# Fitting a helical minibinder to a Burkholderiaceae lipoprotein

This site on a Burkholderiaceae lipoprotein mixes hydrophobic side chains and exposed backbone with acidic and basic residues. A binder has to cover the oily surface while offering partners to the polar groups that lose contact with water.

The target sequence is: MRWRSSGFIVLGCVLLLPGCGATERAAAVPYAITVDVAPDVNLDVNRKPAPIVLKVFQLRAASTFDGADFFSLQDKPGNVLGADLLGTDRMILRPGESRTLHYSGNVEAGAIGVVAEYRMLEKNRWRLTVPLPRAKPLNLYKFWQTSPGELKLSIAVRNGGLALNDARGRP

The starting binder has 74 residues and three helices: DERLFYYLYMEMKYAYYDLRRRRRARGASDEELDEADREFKERQEAFEALRGIGSSRLYRAFARRFYRWLERLA

Predicted structure:
């Protein structure tokens, strides 16, 4: 009899506890991007490889980025992307280089935009857009929710342009 | 043609990047540095030749892009 009464009180207190405000906040989804640059990247008319500039954009939404002109994205991406631009990362990569980029994420991010500055734009896919899963808000029932795992992407930068390795279009 | 301006601009840009990288690296030989300087100068001359042949507006636009890129490398 005592243990049932004590168990009811303890259980009742647990059921009546309000959720913490922190458990209702969205968590950013961290992600890593592995960039594999082919040895024959960025060919000129003599098929000589060259280094390539790669830009990674954190985007609230992809639509403005997908419609943007290459030269506008090259010169003044903040002007063309406006509020969709949450962050930029810029690097120059050599033929045959591989590099992994790590991002803590942003709760407002819905997509990643990638631009590669190929010398021959018409022969290479220079833009790639990858949707990000939206961070889900925690609620009271999700007190035991673990932080989201790191999302992993692998992209190729090669002759012919940008591509997802094992590309099924999934983030 | 904007594509021709872009192509020659990008050749000049990447040749300059290679030259700058070799100048900053340890162990680059004088021959390697001279070759990289020659390759950049050749591509710079090819881009500059567009001033006399193509649109002066496109020439100025890509020349400004090159100078802004140089500023960002600094």
């Amino acid at each position: 009899m005592r243990w049932r009464s004590s168990g009811f009180i303890v259980l009742g207190c647990v059921l009546l506890l309000p959720g913490c405000g922190a458990t209702e906040r969205a968590a950013a989804v961290p992600y890593a991007i592995t960039v594999d640059v082919a040895p024959d990247v960025n060919l000129d008319v003599n098929r000589k490889p060259a280094p390539i500039v790669l830009k990674v954009f954190q985007l609230r939404a992809a639509s403005t980025f997908d419609g943007a002109d290459f030269f506008s994205l090259q010169d003044k991406p903040g002007n063309v992307l406006g509020a969709d631009l949450l962050g930029t990362d810029r690097m120059i990569l050599r033929p045959g280089e591989s590099r992994t980029l790590h991002y803590s994420g942003n709760v407002e991010a819905g997509a990643i935009g990638v631009v590669a500055e190929y010398r021959m734009l018409e022969k290479n896919r220079w833009r790639l857009t990858v949707p990000l899963p939206r961070a889900k808000p925690l609620n009271l029932y999700k007190f035991w929710q673990t932080s989201p795992g790191e999302l992993k992407l692998s992209i190729a930068v090669r002759n012919g342009g940008l591509a997802l390795n094992d590309a099924r279009g999934r983030p | 043609d904007e594509r021709l301006f872009y192509y020659l601009y990008m050749e000049m840009k990447y040749a300059y990047y290679d030259l700058r990288r070799r100048r900053r690296a340890r162990g680059a030989s004088d021959e390697e540095l001279d070759e990289a300087d020659r390759e950049f100068k050749e591509r710079q001359e090819a881009f500059e030749a567009l001033r006399g042949i193509g649109s002066s507006r496109l020439y100025r636009a890509f020349a400004r892009r090159f100078y802004r890129w140089l500023e960002r490398l600094a």

All structures and binding outcomes here come from computation, and none is measured. Each round compares a variant with the current lead, which is initially the starting binder.

## Round 1: Y7F

For the Y7F variant, predicted binding is about unchanged, and the current lead stays. In helix 1, binder Tyr7 rests against target Asp44, Val45, Arg119 and Met120 and hydrogen-bonds to the Val45 backbone. Phenylalanine lacks the hydroxyl, so that bond may contribute little, although the variant's pose is uncertain.

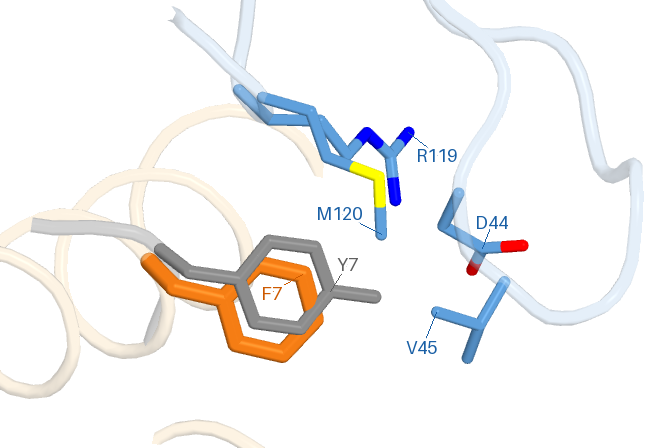
Y7F is shown with target Asp44, Val45, Arg119 and Met120, with the old side chain gray, the new one orange and target residues blue. Only one of the repeated predictions is pictured each time, with dashes for its possible hydrogen bonds; the description keeps to bonds found in a majority of the models.

## Round 2: E11L

Variant E11L gives a predicted affinity loss and is dropped. Binder Glu11, in helix 1, sits near the like-charged target Asp44 but forms a salt bridge with target Arg119. The variant cannot be placed reliably; plausibly, losing the bridge costs more than relieving the repulsion gains.

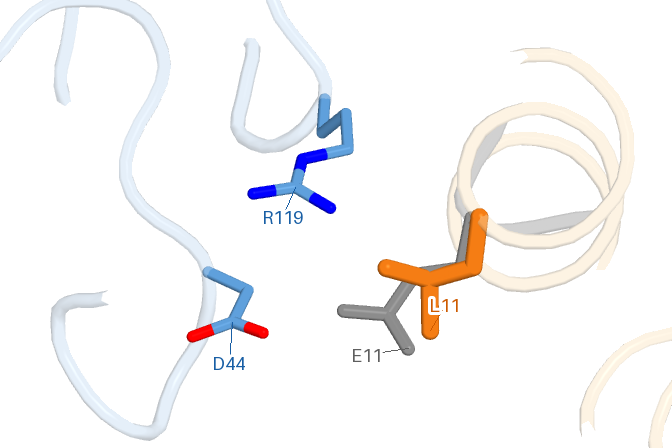
E11L is shown with target Asp44 and Arg119.

## Round 3: Y6D

The Y6D mutation is predicted to reduce affinity and is set aside. Binder Tyr6, in helix 1, contacts target Phe70, Phe71, Tyr118, Arg119 and Leu121 and hydrogen-bonds to the Tyr118 backbone. No dependable pose emerges for aspartate, but a charge may be costly in such hydrophobic surroundings.

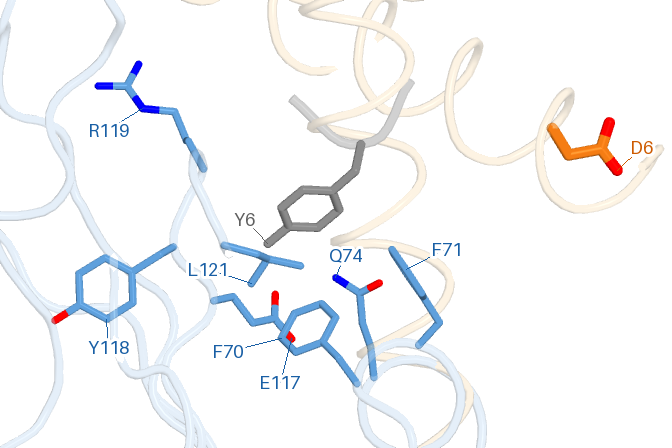
Y6D is laid onto the earlier design's pose, with target Phe70, Phe71, Gln74, Glu117, Tyr118, Arg119 and Leu121.

## Round 4: R21E and E45R

With R21E and E45R together, modelled binding improves, and this variant becomes the current lead. In helix 1, binder Arg21 lies near another positive charge, target Arg94, whereas Glu21 has no stable contact. In helix 2, binder Glu45 has no steady target partner, whereas Arg45 forms a salt bridge with target Asp75.

The pose also shifts. Binder Phe5 and Tyr9 now meet target Phe71, and binder Met10 reaches target Phe70. Binder Glu2, Tyr6 and Tyr7 lose their packing against target Phe71, Tyr118 and Arg119, respectively. Less repulsion, the new bridge and the repacking could all help, so neither mutation can take the credit alone.

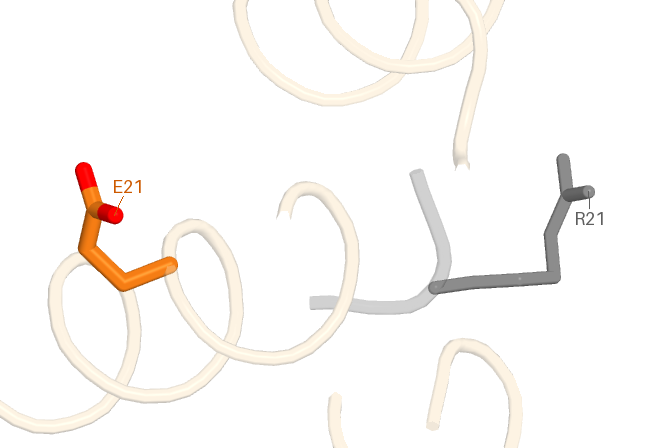
R21E is shown with the old binder laid onto the new pose and no target residue near enough to draw.

## Round 5: G54R

Variant G54R has about the same predicted affinity and is not kept. Neither glycine nor arginine at this binder loop position steadily touches the target, which probably explains the indifference.

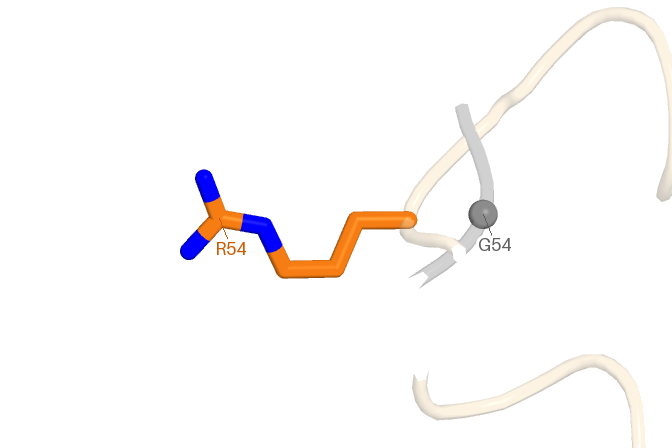
G54R is shown with no target residue in drawing range.

## Round 6: E71R

The E71R mutation is roughly neutral for computed affinity, so the current lead stands. This binder position in helix 3 makes no lasting target contact with either charge, suggesting that the reversal has little to act on.

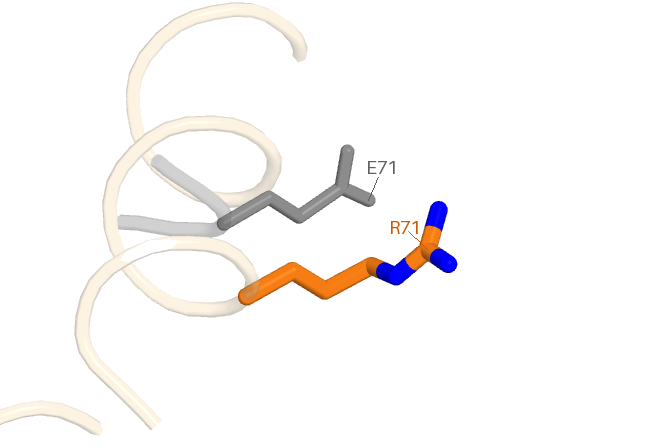
E71R is shown with no target residue close enough to include.

## Round 7: Y9W

For the Y9W variant, binding is expected to weaken, and tyrosine stays. Binder Tyr9, in helix 1, lies against target Phe71. Tryptophan's larger ring system may not fit there, though no trustworthy pose is available to show a clash.

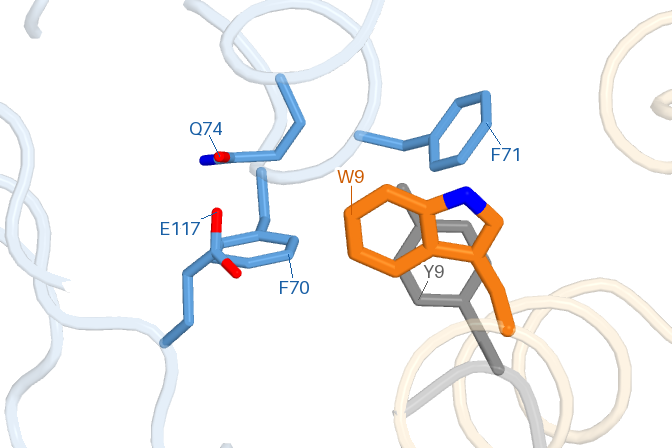
Y9W is shown with target Phe70, Phe71, Gln74 and Glu117.

## Round 8: M10H

Variant M10H gives a large predicted affinity loss and is discarded. Binder Met10, in helix 1, nestles against target Phe70, Glu117 and Arg119. The variant's placement is unresolved, but a rigid, polar imidazole probably substitutes poorly for a flexible, nonpolar chain.

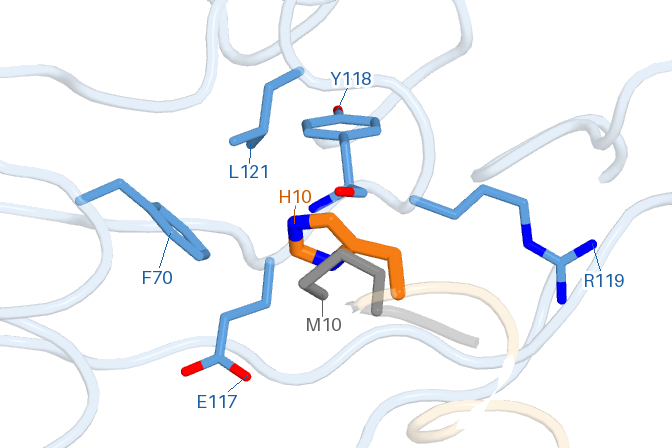
M10H is shown with target Phe70, Glu117, Tyr118, Arg119 and Leu121.

## Round 9: R51M

The R51M mutation reduces modelled affinity, so arginine is retained. In the current lead, binder Arg51 reaches from a loop to form a salt bridge with target Asp69 and lean on target Phe71. The variant has no clear pose. Methionine could supply packing but no charge, which suggests that the bridge matters.

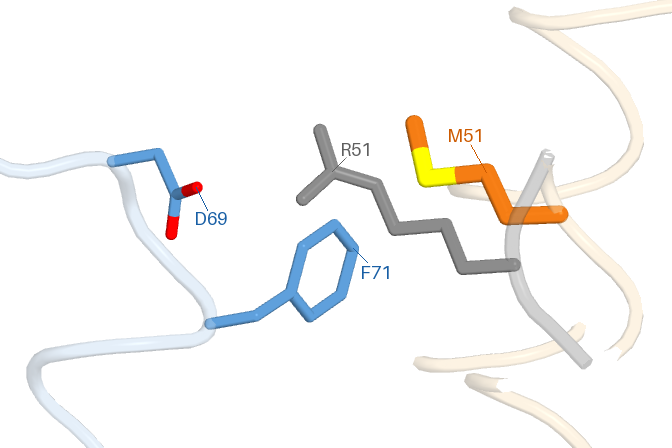
R51M is shown with target Asp69 and Phe71.

## Round 10: Y17L

For the Y17L variant, predicted binding improves, making it the current lead. Binder Tyr17, in helix 1, contacts target Val53 and Arg90 and hydrogen-bonds to the latter. Leucine only grazes both, and binder Lys13 loses a hydrogen bond to target Gln74. These contacts do not explain the gain.

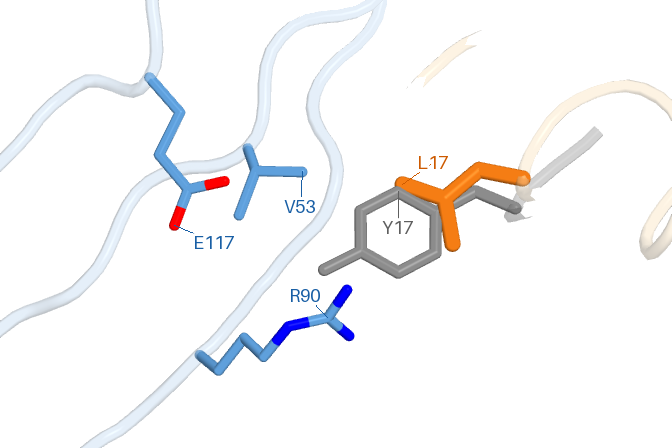
Y17L is shown with target Val53, Arg90 and Glu117.

## Round 11: E11N and Y14S

Combining E11N and Y14S brings a large predicted affinity loss, and neither is kept. Binder Glu11 pairs with target Arg119. Binder Tyr14, a helical turn away, packs against target Ile52, Val53, Glu117 and Arg119 and hydrogen-bonds to the backbones of Val53 and Glu117. The variant lacks both the charge and the ring and finds no convincing pose; this round cannot apportion the loss between them.

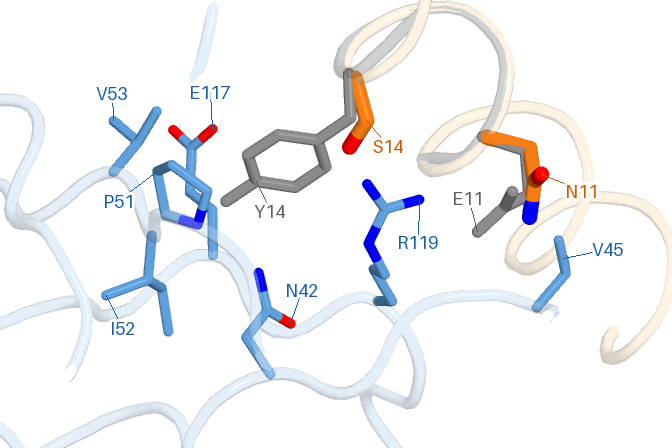
E11N and Y14S are laid onto the earlier design's pose, with target Asn42, Val45, Pro51, Ile52, Val53, Glu117 and Arg119.

## Round 12: K13E

The K13E mutation lowers computed affinity and is rejected. Binder Lys13, in helix 1, forms a salt bridge with target Glu117 while sitting near the positive target Lys55. Glutamate instead bridges to target Arg90 but brings its negative charge close to Glu117. Complementing Glu117 appears to be the better trade.

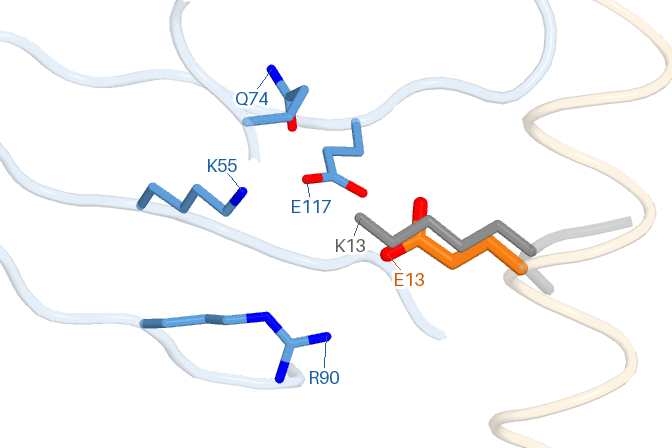
K13E is shown with target Lys55, Gln74, Arg90 and Glu117.

## Round 13: M10N and K13R

With M10N and K13R, predicted binding deteriorates sharply, and the current lead stays. Binder Met10 contacts target Phe70, Glu117 and Arg119, and binder Lys13 pairs with that same Glu117. The new contacts cannot be assigned reliably. Arginine preserves the charge while asparagine is short and polar, so position 10 is a plausible cause, consistent with M10H, but the two effects are not separated.

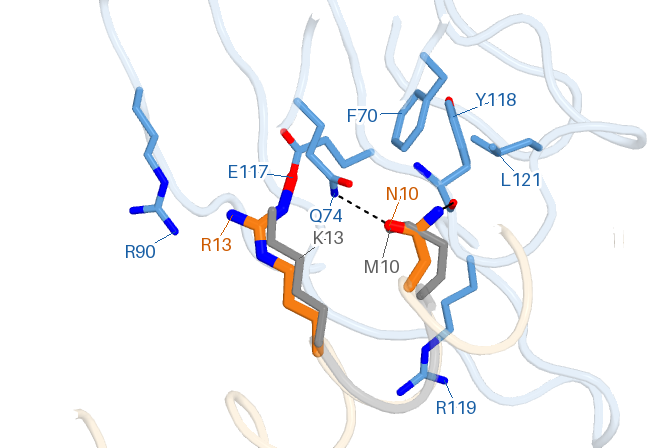
M10N and K13R are shown with target Phe70, Gln74, Arg90, Glu117, Tyr118, Arg119 and Leu121.

## Round 14: Y6S

Variant Y6S gives a predicted affinity gain and becomes the current lead. By this stage binder Tyr6 packs only against target Phe71, and serine just brushes target Phe71 and Leu121. Elsewhere, binder Tyr9 gains contact with target Gln74, binder Met10 reaches target Leu121, and binder Lys13 regains its hydrogen bond to Gln74. A small, uncharged side chain may let its neighbours settle closer.

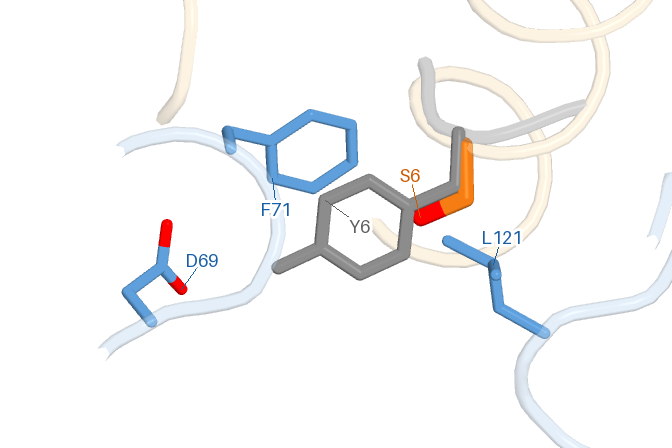
Y6S is shown with target Asp69, Phe71 and Leu121.

## Round 15: S6D

The S6D mutation is expected to reduce affinity, so serine remains. Where binder Ser6 skims target Phe71 and Leu121, aspartate presses against them and approaches the negative target Glu122. Binder Tyr9 loses target Gln74, and binder Arg51 loses its bridge to target Asp69. Aspartate has now fared worse than both tyrosine and serine, which points to its charge more than its size.

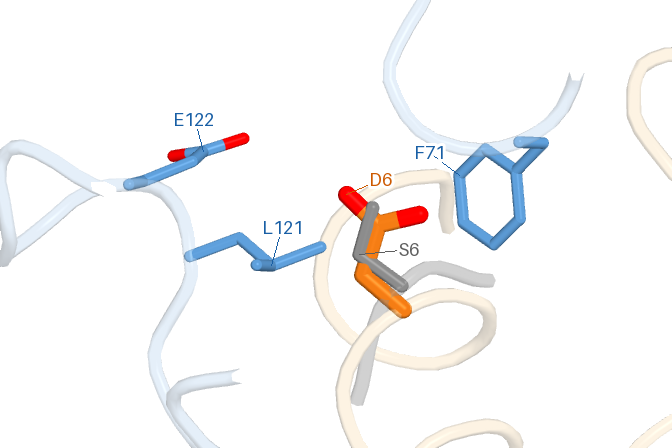
S6D is shown with target Phe71, Leu121 and Glu122.

## Round 16: Y14D

For the Y14D variant, modelled binding is far weaker, and tyrosine is kept. Binder Tyr14 covers target Ile52, Val53, Glu117 and Arg119 and hydrogen-bonds to the target backbone. The variant's pose is uncertain, but aspartate is probably too short to preserve those contacts and may repel Glu117.

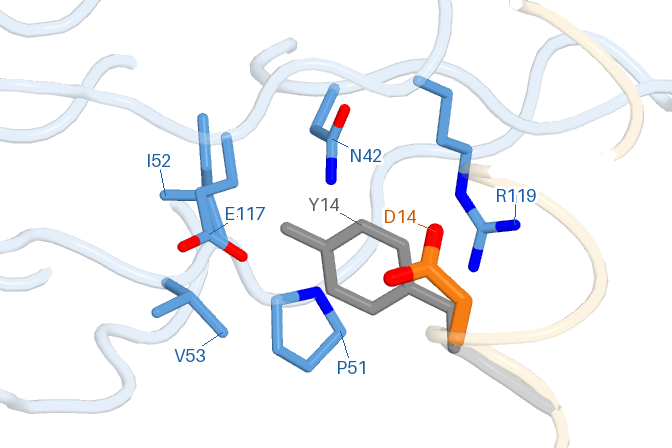
Y14D is laid onto the earlier design's pose, with target Asn42, Pro51, Ile52, Val53, Glu117 and Arg119.

## Round 17: R3D

Variant R3D roughly matches the current lead in predicted affinity and is not adopted. Binder Arg3, early in helix 1, touches target Glu122, and aspartate keeps that contact despite the like charge. The contacts do not explain this tolerance, though water may screen charges near the helix end.

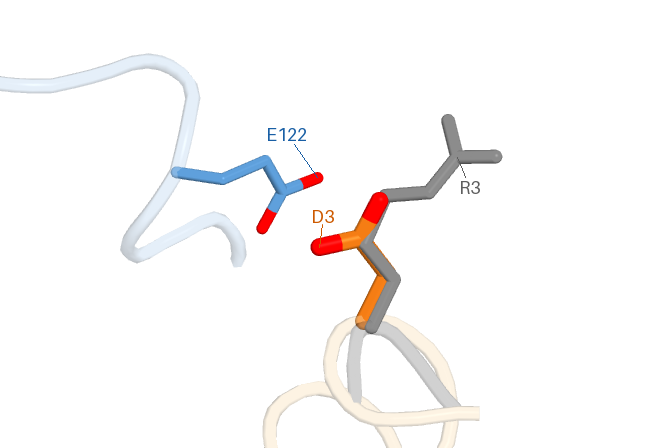
R3D is shown with target Glu122.

## What this target wants from a binder

The best design is the round 14 variant, which carries Y6S, Y17L, R21E and E45R and is predicted to bind far better than the starting binder.

Its sequence is: DERLFSYLYMEMKYAYLDLRERRRARGASDEELDEADREFKERQRAFEALRGIGSSRLYRAFARRFYRWLERLA

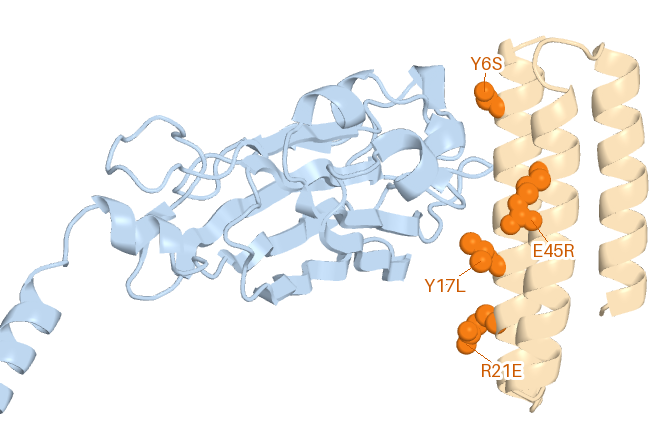
The final complex is shown with the target pale blue, the binder pale orange and the side chains that differ from the start as orange spheres.

The predictions favor an interface centred on binder Met10 and Tyr14. Position 10 suits a flexible, nonpolar chain against target Phe70, Glu117, Arg119 and Leu121. Position 14 suits an aromatic side chain that also hydrogen-bonds to the target backbone at Val53 and Glu117. Binder Phe5 and Tyr9 add aromatic packing around target Phe71.

Around this core, the favored design pairs opposite charges: binder Glu11, Lys13, Arg45 and Arg51 meet target Arg119, Glu117, Asp75 and Asp69, respectively, although Arg45 is tested only together with binder Glu21. The predictions also prefer serine at binder position 6 and leucine at 17 to the bulkier tyrosines.

On the binder, they disfavor aspartate at 6, tryptophan at 9, polar replacements at 10, short polar side chains at 14, charge reversal at 13 and loss of charge at 11 or 51.